The site on this bacterial chorismate mutase domain-containing protein poses a problem of mixed chemistry. Its helices present a long stretch of aliphatic and aromatic side chains bordered by acidic and basic ones, so a binder has to cover an oily surface while accommodating the charges around it.

Target sequence: MSKKELSNLRNQINKLDEKLFSMIFKRMNIAKKIGEIKVQHNMEITNSDRENELIKHILGLPDNNLDQGEIESIYKLFFSISKKRQDYNK

Starting design, a two-helix minibinder of 63 residues: MTKEEKAGKELFAAFLNLLRGIDAAFDKALAEGLTEEELQAGINQAFRDYAKERDRILDKYFS

This is the structural model for those sequences.
């Protein structure tokens, strides 16, 4: 692989990471709004059935190269962050 | 494993550590009563730490 090809691939990864960061920020902003609504209606923050449905959906996506354990690791952290964002807004 | 597979495993671990860093920023904010600005600074640090690790991994396998 040439140094020029490597530089181009690094630029591509950087651009993909910018999109990834943007989506993580958007996900956290949605969690913030959900927390505000739940406070207004005195609702519980956690929904285990909803969480399991999300994992099942992601496992079914095309071109998925991650195994179940890897997907569960990501989503466990997403769920933890979302709950804490909702708690922080209380 | 190929270089690409090794790099992919390390990049995946780096991404999990990004999420753990954000999760820890919230833990600190909840425990210490941090402001929104202080929380955001912790989150931003987690992204900077990830970016440095990402670059280190790419240099390790593709320099």

All structures and outcomes below were computed, and none was confirmed by experiment. In each round, a script made substitutions in the running best binder, and the variant was compared with that design.

## Round 1

Binder leucine 19 was changed to valine, aspartate 27 to glycine and leucine 30 to valine. Leu19 had nestled among target Ile74, Leu77, Phe78 and Ile81, Asp27 had paired with target Lys84, and Leu30 had touched target Lys84, Asp87 and Tyr88.

Predicted binding was reduced, and the starting design was kept. Val19 no longer reached target Ile74 or Ile81, Gly27 made no salt bridge, and Val30 lost target Asp87. Thinner packing or a helix loosened by glycine could have been responsible.

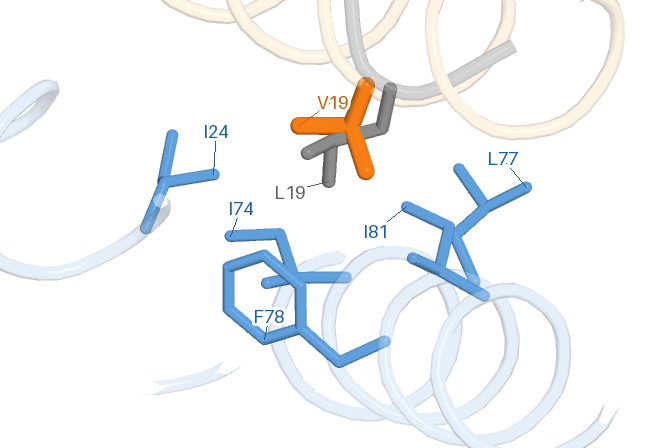
Leucine 19 to valine, with the old side chain gray, the new one orange, and target residues including Ile74, Leu77, Phe78 and Ile81 blue. Each close-up shows one of several predicted models, with close polar atoms joined by dashes; the description keeps to bonds found in a majority of the models.

## Round 2

The substitutions were phenylalanine 15 to leucine, phenylalanine 26 to leucine and leucine 30 to valine. Phe15 had contacted target Leu20, Ile24 and Ile74, and Phe26 target Met28, Ile81, Lys84, Arg85 and Tyr88, next to the patch under binder Leu30.

The set was predicted to be harmless but was not adopted. All three side chains lost contacts, while binder Ile22 reached target Met28, perhaps compensating in part.

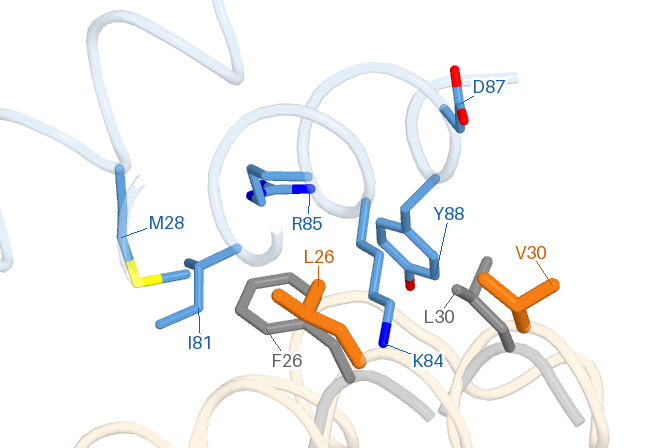
Phenylalanine 26 to leucine and leucine 30 to valine, near target Met28, Lys84 and Tyr88.

## Round 3

In the binder's second helix, arginine 54 was changed to valine. The arginine had leaned against target Ile13 and formed a salt bridge with target Asp17.

Predicted binding was unchanged, and the arginine stayed. Valine kept the contact with target Ile13, and a new salt bridge between binder Asp55 and target Arg10 may have offset the lost pairing.

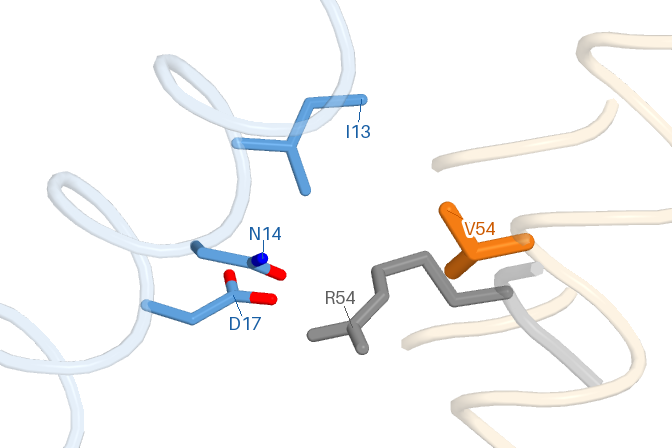
Arginine 54 to valine, beside target Ile13, Asn14 and Asp17.

## Round 4

This round changed lysine 9 to glutamate, phenylalanine 12 to leucine and alanine 51 to lysine. Only Phe12 had steadily touched the target, at Leu66, Glu70 and Ile74.

The combination was computed to be favorable and became the running best. Leu12 rested on target Glu70, Lys51 reached target Phe21, and Glu9 made no lasting contact. The longer side chain at 51 may have added useful packing, although no substitution was tested alone.

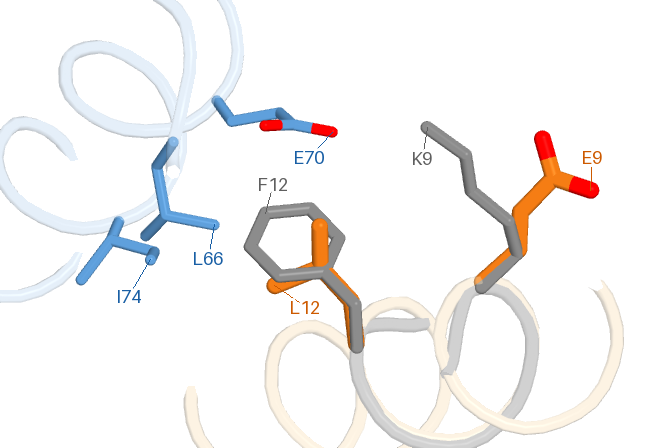
Phenylalanine 12 to leucine and lysine 9 to glutamate, with target Leu66, Glu70 and Ile74.

## Round 5

Binder arginine 20 was changed to histidine, threonine 35 to serine and glutamate 36 to leucine. Arg20 had lain against target Leu77. The other two had made backbone hydrogen bonds with target Tyr88, and Glu36 also a salt bridge with target Arg85.

These changes were predicted to be harmful and were discarded. The contacts with target Leu77 and Tyr88 survived, but binder Lys51 left target Phe21. Leu36 offered nothing in place of the salt bridge, a plausible cost.

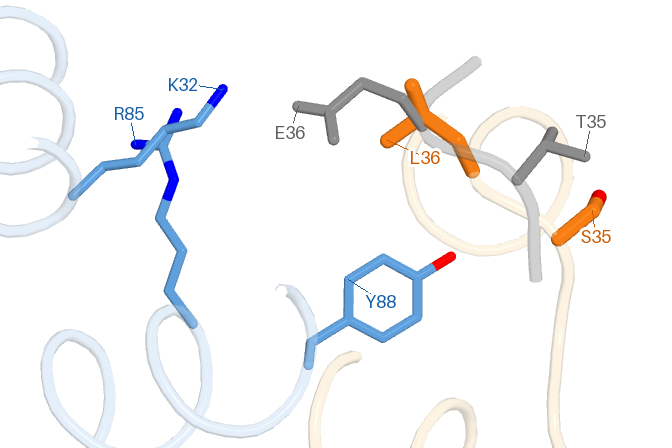
Glutamate 36 to leucine and threonine 35 to serine, near target Lys32, Arg85 and Tyr88.

## Round 6

The variant combined leucine 19 to glutamate, leucine 30 to alanine and tyrosine 50 to phenylalanine. Leu19 had occupied the nonpolar patch around target Phe78, Leu30 had adjoined target Tyr88, and Tyr50 had touched target Phe21 and hydrogen-bonded to target Asp17.

Predicted binding was greatly reduced, and the variant was dropped. It could not be placed reliably on the target, so its contacts were unknown. Burying a carboxylate at position 19 would be costly, though the other substitutions may have contributed.

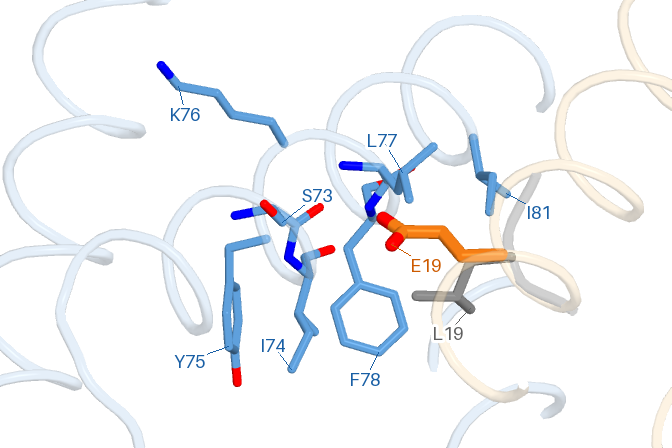
Leucine 19 to glutamate, laid onto the earlier design's pose among target Ile74, Leu77, Phe78 and Ile81.

## Round 7

On the second helix, isoleucine 43 was changed to arginine, phenylalanine 47 to tyrosine and aspartate 55 to serine. Ile43 had touched target Met28, and Phe47 target Phe21, Ile24 and Phe25, while Asp55 had no steady partner.

Predicted binding was unchanged, as was the running best. Tyr47 retained only target Phe21, whereas Arg43 stretched across target Phe25 and Met28. That packing may have balanced the losses and its closeness to the like charge of target Arg85.

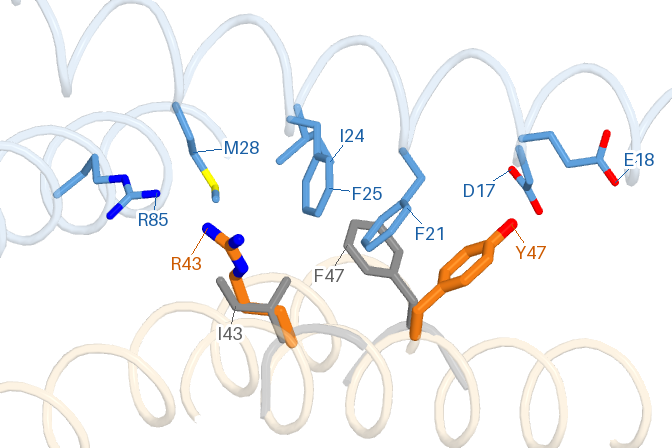
Isoleucine 43 to arginine and phenylalanine 47 to tyrosine, with target Phe21, Phe25, Met28 and Arg85.

## Round 8

Near the start of the second helix, glutamate 36 was changed to tryptophan. The glutamate had paired with target Arg85 and made a backbone hydrogen bond with target Tyr88.

Predicted binding was improved, making this the running best. Trp36 kept the hydrogen bond and lay against both residues. Binder Leu34 also gained a backbone hydrogen bond with target Lys90, and binder Ile43 met target Phe25. The broad indole ring, a good partner for arginine and tyrosine, probably more than repaid the lost salt bridge.

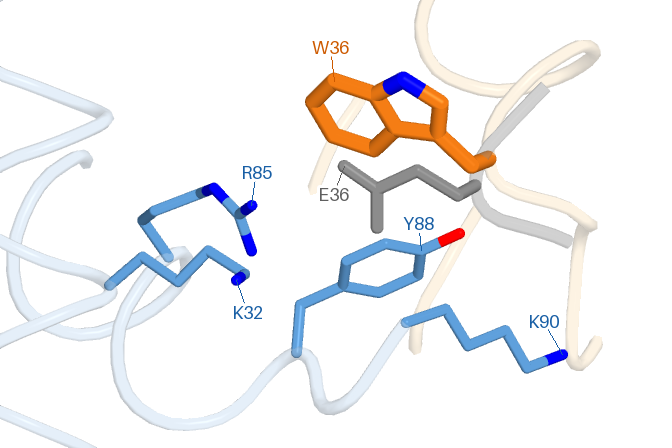
Glutamate 36 to tryptophan, beside target Arg85, Tyr88 and Lys90.

## Round 9

The first helix received arginine 20 to leucine, isoleucine 22 to valine and aspartate 23 to leucine. Arg20 had touched target Leu77, and the others target Ile81. Asp23 had also formed a hydrogen bond with target Ser80 and a salt bridge with target Lys84.

The set was computed to be strongly unfavorable and was rejected. No dependable bound arrangement emerged, but leucine's inability to make the aspartate's polar bonds was a likely cause.

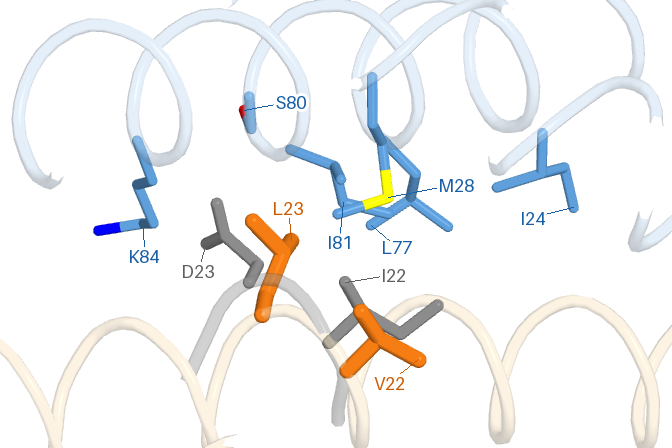
Aspartate 23 to leucine and isoleucine 22 to valine, with target Ser80, Ile81 and Lys84.

## Round 10

Binder leucine 12 was changed to arginine, leucine 16 to methionine and arginine 20 to valine. Leu12 had contacted target Glu70 and Ile74, Leu16 target Ser73 and Ile74, and Arg20 target Leu77.

Predicted binding was sharply reduced, so none was kept. Arg12 formed a salt bridge with target Glu70, and Met16 joined Val20 on target Leu77. However, binder Arg12 and Phe15 both lost target Ile74, and Phe15 also lost target Ile24. Disturbed nonpolar packing may have outweighed the new charge pair.

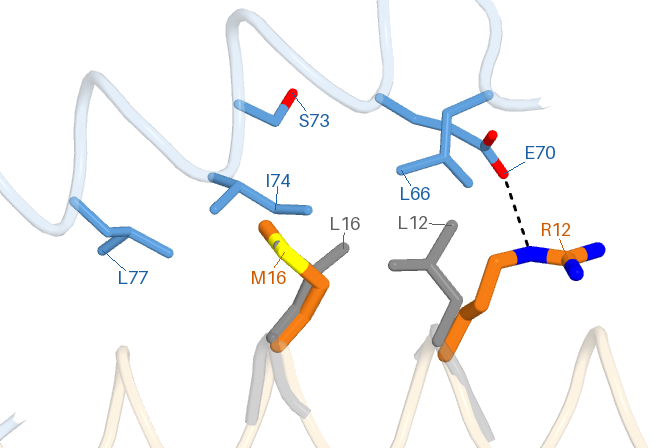
Leucine 16 to methionine and leucine 12 to arginine, along target Glu70, Ser73, Ile74 and Leu77.

## Round 11

The substitutions were leucine 19 to aspartate, phenylalanine 26 to leucine and threonine 35 to valine. Leu19 had filled the patch around target Phe78, Phe26 had reached from target Met28 to Tyr88, and Thr35 had made a backbone hydrogen bond with that tyrosine.

Predicted to be very harmful, the variant was set aside. Its position on the target was uncertain. Because Leu26 had been tolerated in round 2, suspicion fell mainly on placing an acid at position 19 again.

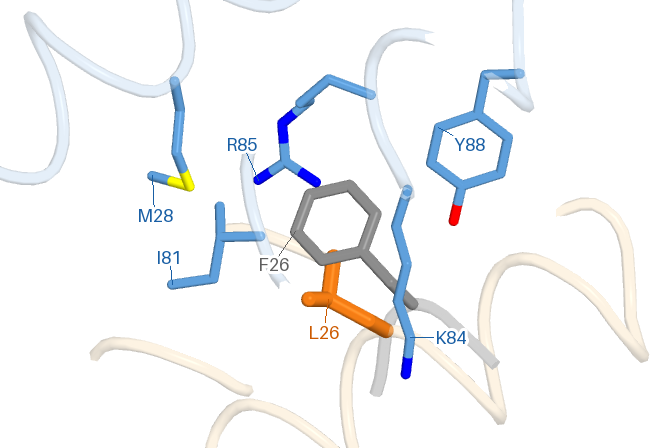
Phenylalanine 26 to leucine, among target Met28, Ile81, Arg85 and Tyr88.

## Round 12

This round changed leucine 19 to isoleucine, leucine 34 to alanine and asparagine 44 to glutamate. Leu19 had touched target Ile74, Leu77, Phe78 and Ile81, Leu34 had made backbone hydrogen bonds with target Tyr88 and Lys90, and Asn44 had grazed target Phe25.

The result was computed to be highly unfavorable and was not retained. Glu44 reached target Phe21, but Ala34 lost target Lys90. Like valine earlier, Ile19 missed target Ile74 and Ile81, suggesting that side chains branched near the backbone fitted poorly there.

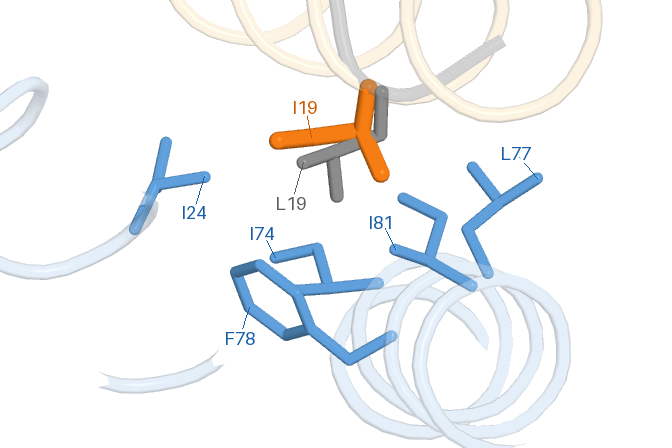
Leucine 19 to isoleucine, facing target Ile74, Leu77, Phe78 and Ile81.

## Round 13

Late in the first helix, leucine 30 was changed to lysine. The leucine had rested against target Lys84, Asp87 and Tyr88.

The substitution was predicted to be harmless, leaving the running best in place. Lys30 only brushed target Tyr88, which implied that the leucine's packing had contributed little.

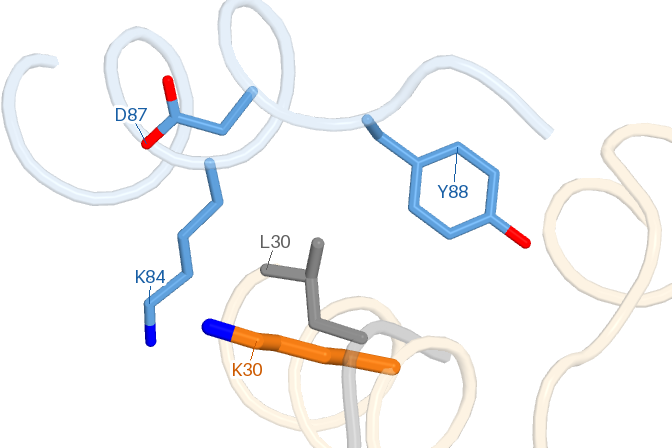
Leucine 30 to lysine, near target Lys84, Asp87 and Tyr88.

## Round 14

In the binder's loop, threonine 35 was changed to serine. The threonine had made a backbone hydrogen bond with target Tyr88.

Predicted binding was unchanged, and threonine stayed. Serine preserved the bond, so the methyl group appeared dispensable, and the loss in round 5 more likely arose at position 20 or 36.

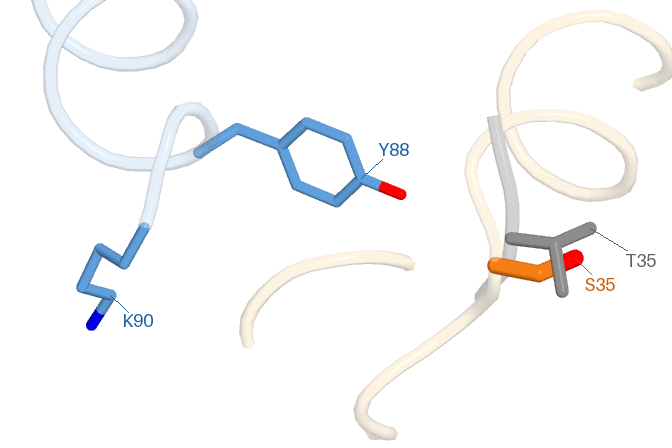
Threonine 35 to serine, beside target Tyr88 and Lys90.

## Round 15

The variant combined leucine 12 to arginine, leucine 34 to glutamine and isoleucine 43 to serine. Leu12 had touched target Glu70 and Ile74, Leu34 had hydrogen-bonded with target Tyr88 and Lys90, and Ile43 had met target Phe25.

Together they were computed to be unfavorable and were dropped. Arg12 again paired with target Glu70 and lost target Ile74, Gln34 lost target Lys90, and Ser43 still touched target Phe25. Replacing nonpolar side chains with polar ones plausibly left the site less well covered.

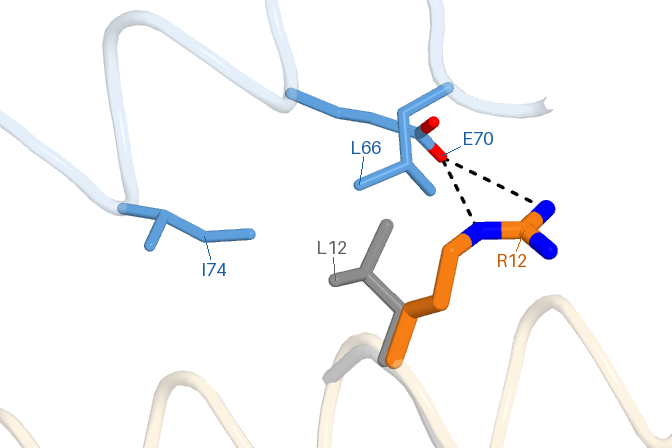
Leucine 12 to arginine, with target Leu66, Glu70 and Ile74.

## Round 16

Binder arginine 20 was changed to glutamate, leucine 30 to isoleucine and lysine 51 to tyrosine. Arg20 had contacted target Leu77, Leu30 the patch around target Asp87, and Lys51 target Phe21.

Predicted binding was reduced, and the running best stood. The new residues kept most of these partners, apart from target Asp87, although binder Phe26, Leu34 and Ile43 shed contacts. The contacts pointed to no clear cause.

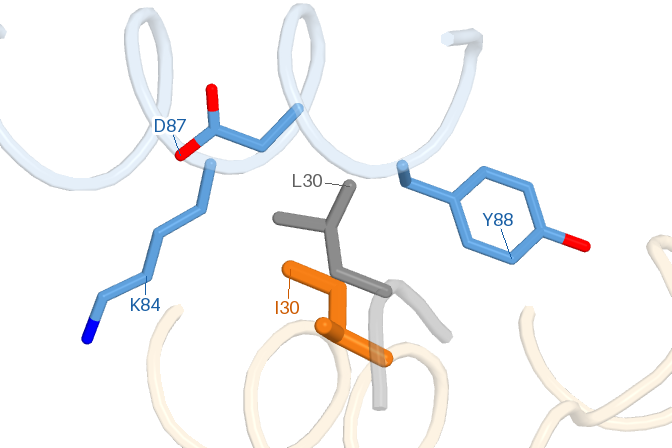
Leucine 30 to isoleucine, near target Lys84, Asp87 and Tyr88.

## Round 17

The sole substitution was arginine 20 to leucine, at a first-helix position that had lain against target Leu77.

It was computed to be neutral and was not carried forward. Leucine made the same contact, so the positive charge seemed unnecessary. This also pointed to position 22 or 23 as the source of the large loss in round 9.

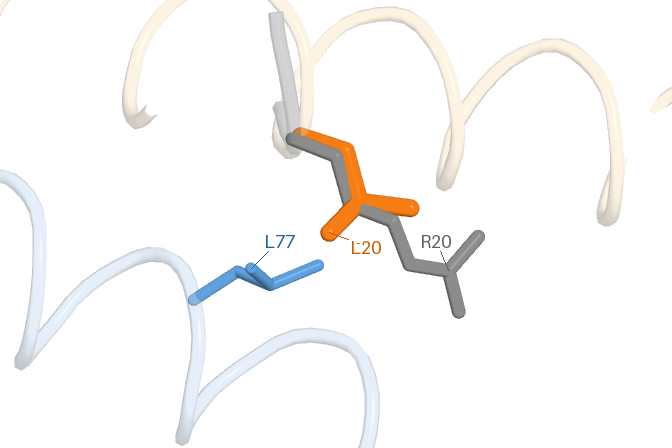
Arginine 20 to leucine, beside target Leu77.

## Round 18

The substitutions were leucine 39 to valine, arginine 54 to isoleucine and serine 63 to tyrosine. Leu39 had touched target Tyr88, Arg54 had made polar bonds with target Asn14 and Asp17, and the terminal Ser63 had skimmed target Arg10.

The set was predicted to be harmful and was discarded. Val39 kept its partner, while Ile54 and Tyr63 made only glancing contacts. Since round 3 had tolerated losing the arginine, the cost may have lain in weaker packing, including that of binder Phe15, Leu18 and Phe47.

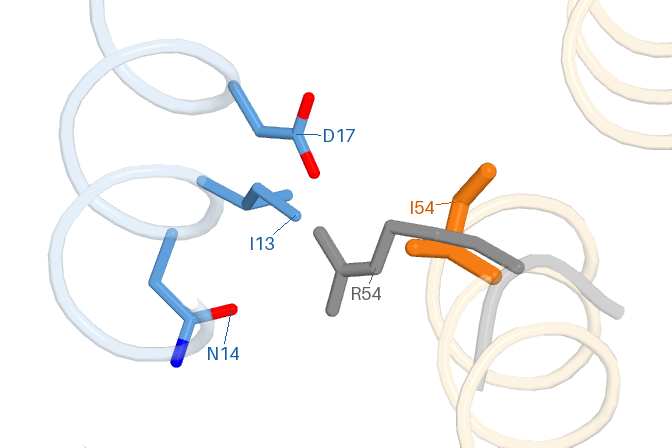
Arginine 54 to isoleucine, with target Ile13, Asn14 and Asp17.

## Round 19

This round changed leucine 30 to glutamate, isoleucine 43 to phenylalanine and asparagine 44 to tyrosine. Leu30 had contacted target Lys84, Asp87 and Tyr88, while Ile43 and, faintly, Asn44 had touched target Phe25.

Predicted binding was improved, and the variant became the running best. Phe43 covered target Phe25 and Met28, Tyr44 covered target Phe21 and Phe25, and Glu30 hardly engaged the target. Packing between aromatic rings was the likeliest explanation, although the substitutions were not separated.

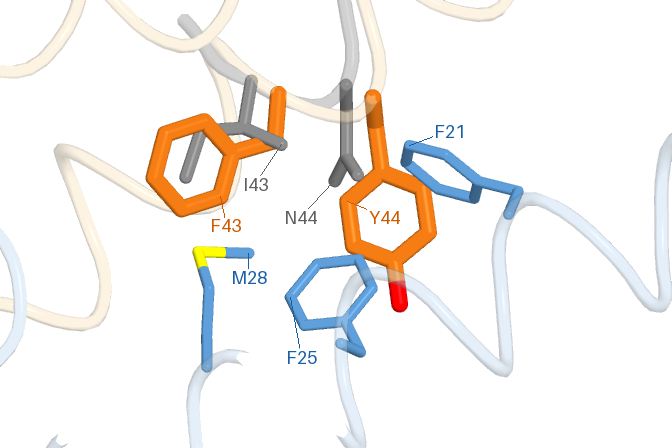
Isoleucine 43 to phenylalanine and asparagine 44 to tyrosine, facing target Phe21, Phe25 and Met28.

## What the predictions favor

The round 19 design was the best overall, with predicted binding greatly improved over the start. It carried Glu9, Leu12 and Lys51 from round 4, Trp36 from round 8, and Glu30, Phe43 and Tyr44 from round 19.

Final sequence: MTKEEKAGEELLAAFLNLLRGIDAAFDKAEAEGLTWEELQAGFYQAFRDYKKERDRILDKYFS

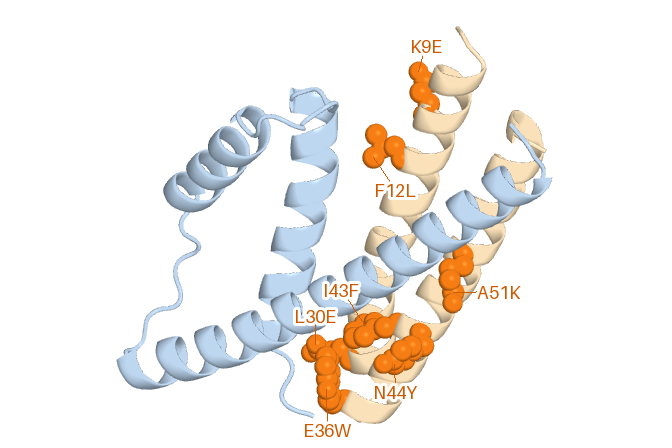
The whole final complex, with the target pale blue, the binder pale orange and side chains that differ from the start as orange spheres.

On the binder's first helix, the predictions favor leucine at 19 for the target's nonpolar patch around Phe78, aspartate at 23 for target Ser80 and Lys84, and leucines at 12 and 16 over target Ile74. On the second, they favor aromatic rings: tryptophan at 36 against target Arg85, and phenylalanine at 43 with tyrosine at 44 over target Phe21, Phe25 and Met28. Only the tryptophan's benefit was isolated, and the rest is inferred from grouped substitutions.

Binder positions 20, 30, 35 and 54 each tolerated a lone substitution and appear more adaptable. The changes to avoid are those that accompanied the largest predicted losses: an acid or a side chain branched near the backbone at 19, removal of the carboxylate at 23, and arginine at 12, where a salt bridge came at the expense of nonpolar packing.